Nanobody variants against a Cryobacterium sigma factor

The target was a sigma-70 family RNA polymerase sigma factor from Cryobacterium, or possibly one domain of it. Sigma factors direct bacterial RNA polymerase to promoters.

Target sequence: MVTPLTGVSDQQKLMRSMASGSQAAFGLIYDQLSVPTFAICNHYLKSPAAVDEAMCGLWLYVWRNAAMLSGLGGSPWSIIIGTAERHAAYHAQTERLAREADISVVARR

Starting nanobody (VHH) sequence: QLQLVESGGGLVQAGGSMRLSCAASRNIDLARMGWHRQAPGKQRELVAKILINIIDYADSVKGRFTISRDNTKNTVYLQMNSLKVEDTAVYYCAARDYTTGREYWGQGTQVTVSS

The site lay on the target's helices, where the hydrophobic and aromatic residues F26, Y30, C56, W59, L60 and W63 sat alongside polar Q23, acidic D52 and E53, and basic R64. Numbering is sequential along each chain and follows no antibody scheme.

Each candidate was made from the working design, the best one so far, and compared with it. All structures and outcomes here were computed, not measured, and real binding may differ.

1. The substitution R32H, in the binder's CDR1, was predicted to destabilize the complex greatly. R32 had formed a salt bridge with the target's D52, and with histidine the nanobody could not be placed reliably. A shorter, mostly neutral side chain probably could not supply that attraction. The starting sequence remained the working design.

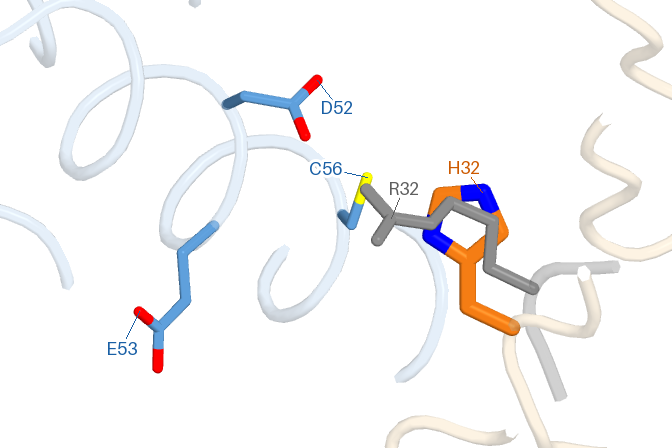
R32H beside target D52, E53 and C56, with the old side chain in gray, the new one in orange and target residues in blue. In every panel, a dashed line is a polar contact in that particular model; the description keeps to bonds found in a majority of the models.

2. With L30N in CDR1 and I52V in CDR2, predicted binding was much stronger. L30 had rested against target L60 and R64, whereas N30 kept only R64, and the smaller V52 retained isoleucine's contacts with target Q23, F26 and W63. The binder's L51 also gained target W59, and its Y98 gained target G57, so the loops may have settled more snugly, though neither substitution can be credited alone. The salt bridge from binder R32 to target D52 disappeared, suggesting that it was dispensable in this setting. This candidate became the working design.

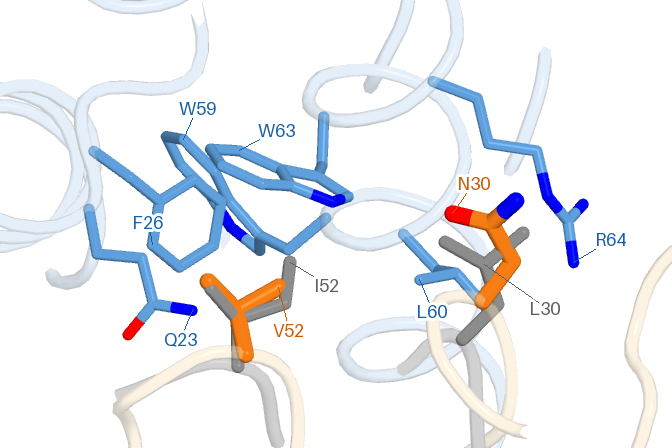
I52V and L30N with target Q23, F26, W59, L60, W63 and R64.

3. Pairing N53R in CDR2 with T99S in CDR3 was predicted to diminish binding sharply. N53 had lain against target Q23 and hydrogen bonded to its backbone, while T99 had touched target R64. No dependable arrangement of the complex emerged. Arginine may have been too long for that hydrogen bond, and serine lacks threonine's methyl group, so either could have contributed.

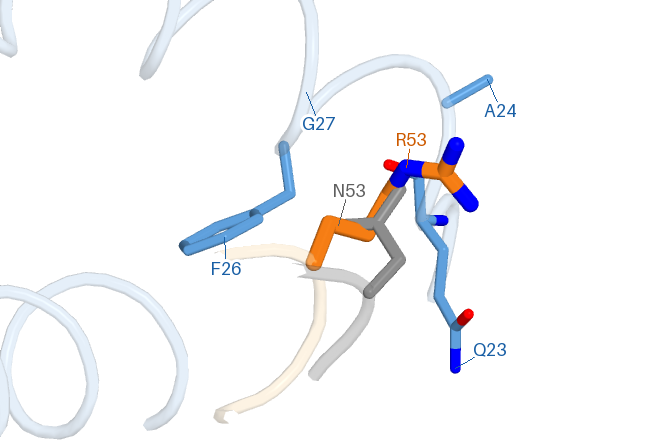
N53R near target Q23, A24, F26 and G27.

4. V52S, in CDR2, made predicted binding far weaker. Valine had nestled among target Q23, F26 and W63, and with serine the binder's position became uncertain. The two aromatic rings probably favored a nonpolar neighbor over a small hydroxyl group that is costly to remove from water.

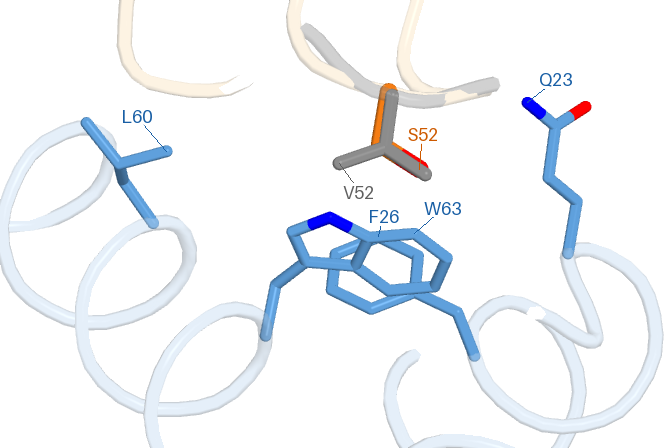
V52S among target Q23, F26, L60 and W63.

5. A candidate carrying D29F in CDR1 and Y98F in CDR3 had much weaker predicted binding. Binder position 29 only grazed target W63 before and after. F98 kept tyrosine's contacts with target E53, C56, G57 and L60 but, lacking the hydroxyl, lost the hydrogen bond to E53. That loss is a plausible cause, although D29F may have shared the blame. The return of the salt bridge between binder R32 and target D52 did not compensate.

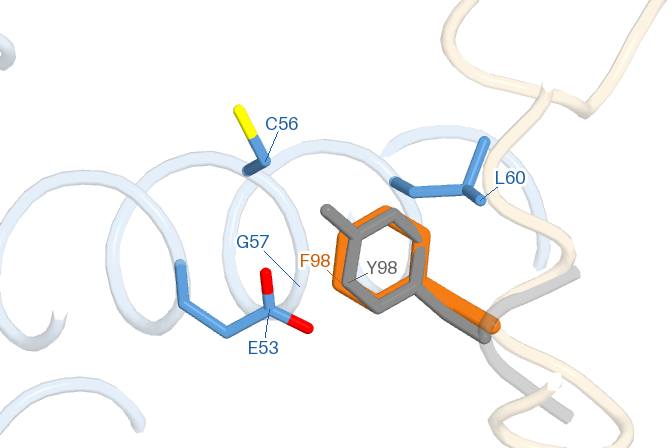
Y98F with target E53, C56, G57 and L60.

6. D29E, in CDR1, left predicted binding essentially unchanged. Glutamate carries the same charge on a longer side chain, and it reached target W63, which aspartate had only brushed. The added contact brought no clear benefit, so the working design kept D29.

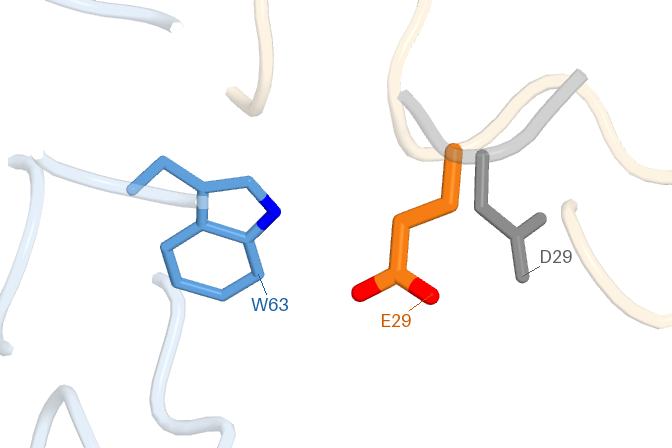
D29E next to target W63.

7. Together, N30D in CDR1 and V52W in CDR2 were predicted to destabilize the complex severely. N30 had leaned on target R64, and V52 on target Q23, F26 and W63, but this candidate had no well-defined placement. Aspartate might seem a good partner for arginine, which makes crowding by the bulky tryptophan the likelier explanation, though the two effects were not separated.

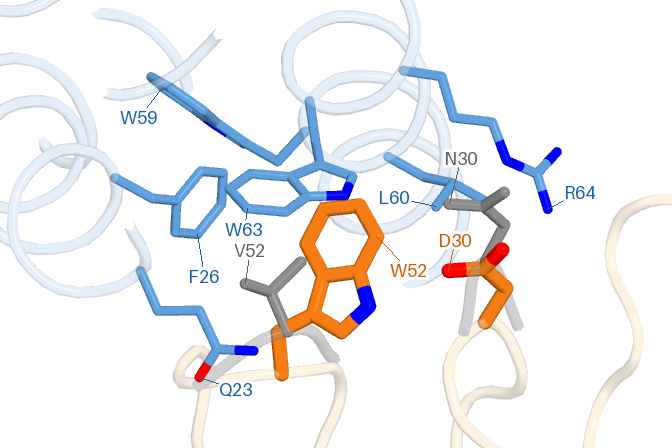
V52W and N30D with target Q23, F26, W59, L60, W63 and R64.

8. The neighboring CDR1 substitutions D29N and N30Q gave far weaker predicted binding. D29 had skimmed target W63 and N30 had met target R64, while the new contacts were too uncertain to read. Both changes look conservative, but removing a negative charge or lengthening the amide may have upset the loop's fit.

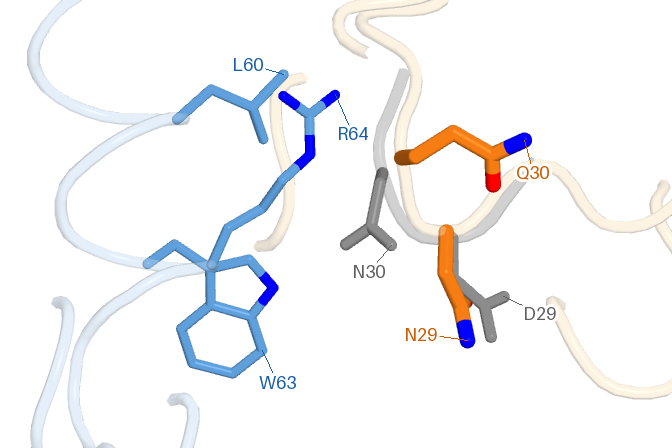
N30Q and D29N, overlaid on the working design's pose, with target L60, W63 and R64.

9. N30W in CDR1, combined with Y98Q in CDR3, was predicted to diminish binding greatly. No trustworthy structure of the complex resulted. Glutamine probably could not replace the broad ring that had covered target E53, C56, G57 and L60, and tryptophan may have been too large for asparagine's place beside target R64.

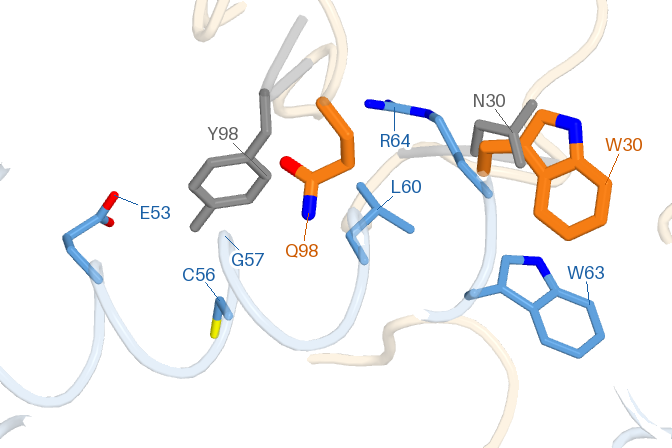
Y98Q and N30W, overlaid on the working design's pose, with target E53, C56, G57, L60, W63 and R64.

10. After R96Y in CDR3, predicted binding was much weaker. R96 had formed a salt bridge with target E53, and the tyrosine candidate could not be positioned with confidence. Tyrosine can donate a hydrogen bond but has no positive charge, which was probably what this acidic spot favored.

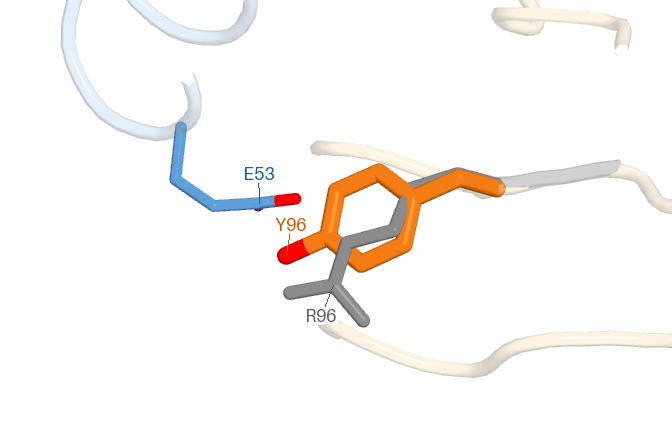
R96Y, overlaid on the working design's pose, with target E53.

11. Restoring leucine in CDR1 with N30L, alongside N53D in CDR2, was predicted to destabilize the complex markedly. The asparagines had contacted target R64 and Q23 respectively, and without them the binding geometry was unresolved. Aspartate's side chain cannot donate a hydrogen bond, which may have broken the link to the Q23 backbone. N30L also undid part of candidate 2, so both remained suspects.

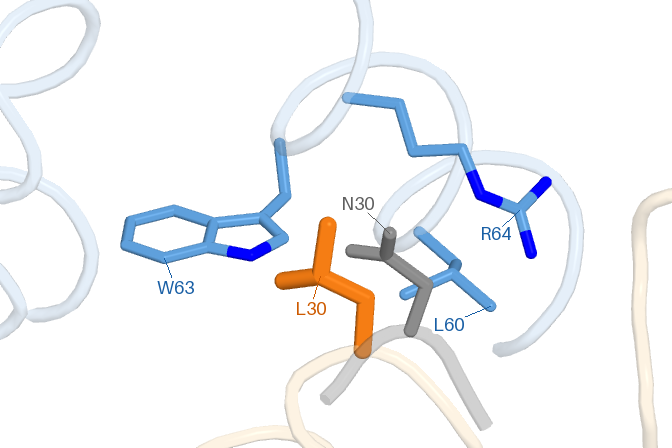
N30L, overlaid on the working design's pose, with target L60, W63 and R64.

12. K49S, in CDR2, was predicted to diminish binding steeply. Lysine had made a salt bridge with target D52, and with serine no reliable binding mode was found. Serine has neither the reach nor the charge for that pairing, which likely explains the loss.

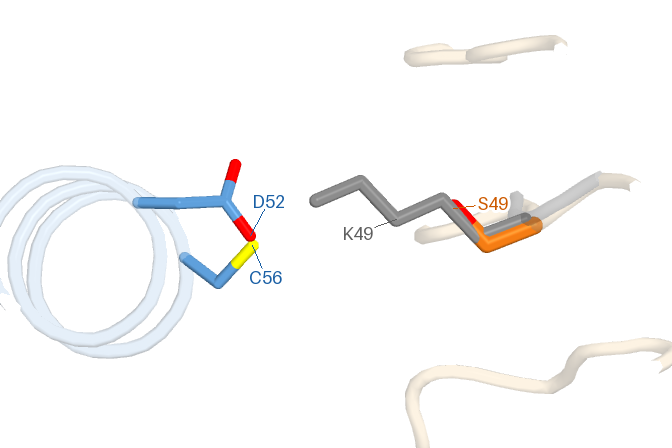
K49S, overlaid on the working design's pose, with target D52 and C56.

13. With I54F in CDR2, predicted binding was far weaker. Isoleucine had touched both F26 and Y30 of the target, but phenylalanine kept only Y30, and the binder's L51 lost target W59. An aromatic patch does not always suit another ring, and here the branched aliphatic side chain seemed to fit better.

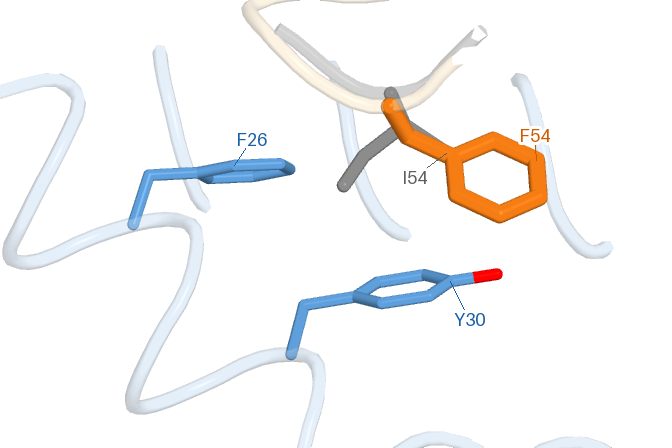
I54F beside target F26 and Y30.

14. N53G in CDR2 plus T99S in CDR3 was predicted to destabilize the complex greatly. Glycine removed the side chain that had sat against target Q23, serine trimmed the one beside target R64, and the binder's placement became doubtful. Because candidate 3 also carried T99S, neither result can be pinned on binder position 53 alone.

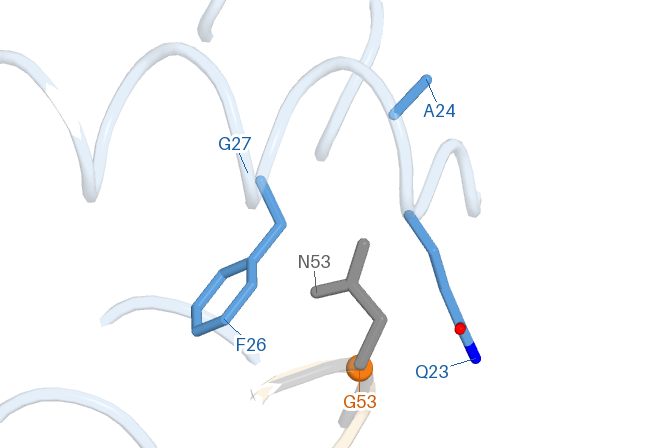
N53G near target Q23, A24, F26 and G27.

15. On its own, Y98L in CDR3 made predicted binding much weaker. Tyrosine had hydrogen bonded to target E53 and stretched across it and C56, G57 and L60, whereas leucine yielded no convincing complex. Hydrophobicity alone was apparently no substitute for a flat ring tipped with a hydroxyl.

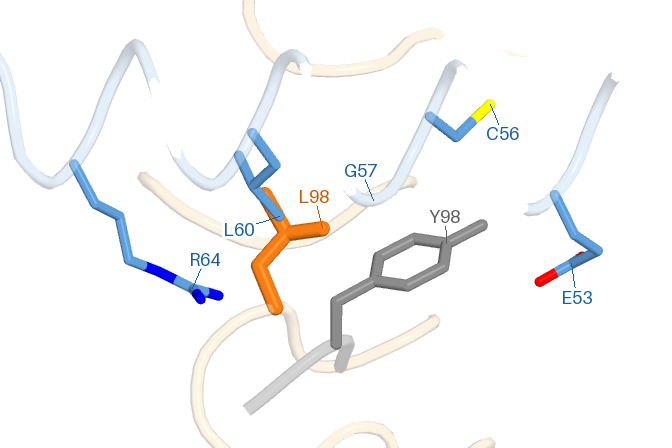
Y98L, overlaid on the working design's pose, with target E53, C56, G57, L60 and R64.

16. The CDR2 charge reversal K49D was predicted to diminish binding sharply. It put an acid where lysine had paired with target D52, and the interface could no longer be modelled reliably. Repulsion may have contributed, but neutral serine had also fared badly, so losing the positive charge could have been enough.

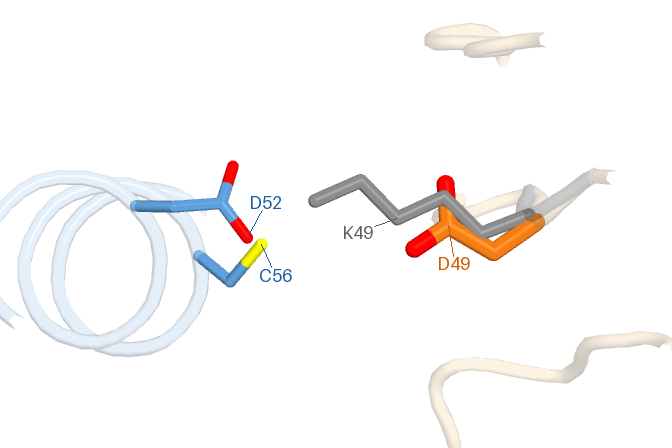
K49D, overlaid on the working design's pose, with target D52 and C56.

17. Two tryptophans, K49W in CDR2 and T99W in CDR3, gave far weaker predicted binding. They replaced the partners of target D52 and R64 respectively, and their own contacts could not be established. Losing the lysine's salt bridge fit the other results at binder position 49, leaving the effect of T99W unknown.

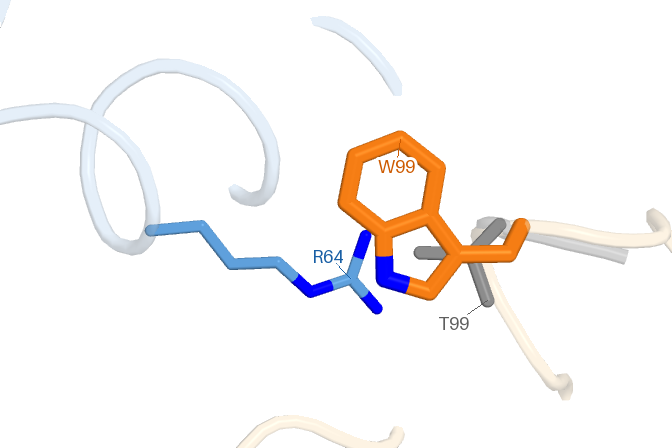
T99W, overlaid on the working design's pose, with target R64.

18. A31L, in CDR1, was predicted to boost binding. Alanine and leucine alike made only glancing contact with target L60, and the binder's L51 lost target W59, so the contacts did not explain the gain. This candidate became the working design.

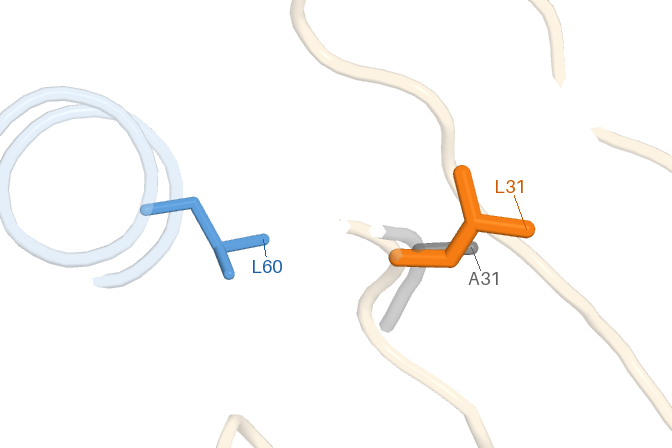
A31L next to target L60.

Candidate 18 was the best overall. It carried L30N, A31L and I52V, and its predicted binding was much stronger than that of the starting nanobody, with a confidently modelled interface.

Final sequence: QLQLVESGGGLVQAGGSMRLSCAASRNIDNLRMGWHRQAPGKQRELVAKILVNIIDYADSVKGRFTISRDNTKNTVYLQMNSLKVEDTAVYYCAARDYTTGREYWGQGTQVTVSS

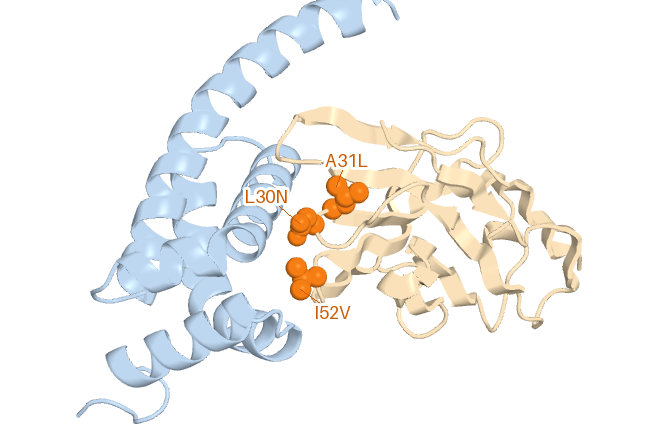
The whole final complex, with the target in pale blue, the binder in pale orange and the side chains changed by L30N, A31L and I52V as orange spheres.

Against this target, the predictions favored positive charges facing the two acids, with binder K49 paired to target D52 and binder R96 to target E53. They also favored tyrosine at binder position 98, its ring lying over target C56, G57 and L60 and its hydroxyl available for the hydrogen bond to E53.

On the hydrophobic surface, they favored aliphatic side chains of modest size in CDR2. In the final model, binder L51 met target F26, C56 and L60, binder V52 met target Q23, F26 and W63, and binder I54 met target F26 and Y30. Small polar binder residues completed the interface: N30 now hydrogen bonded to target W63, N53 bonded to the backbone of target Q23, and T99 rested on target R64. These three were only ever changed alongside another residue, so their individual preferences are less certain. Leucine was preferred to alanine at binder position 31, for reasons the contacts left open.

The predictions argued against removing the binder's positive charge at 49 or 96, putting serine at 52 or phenylalanine at 54, and trading Y98 for leucine. R32H was also unfavorable in the starting design, and tryptophan at 30, 52 or 99 appeared only in paired substitutions with much weaker predicted binding.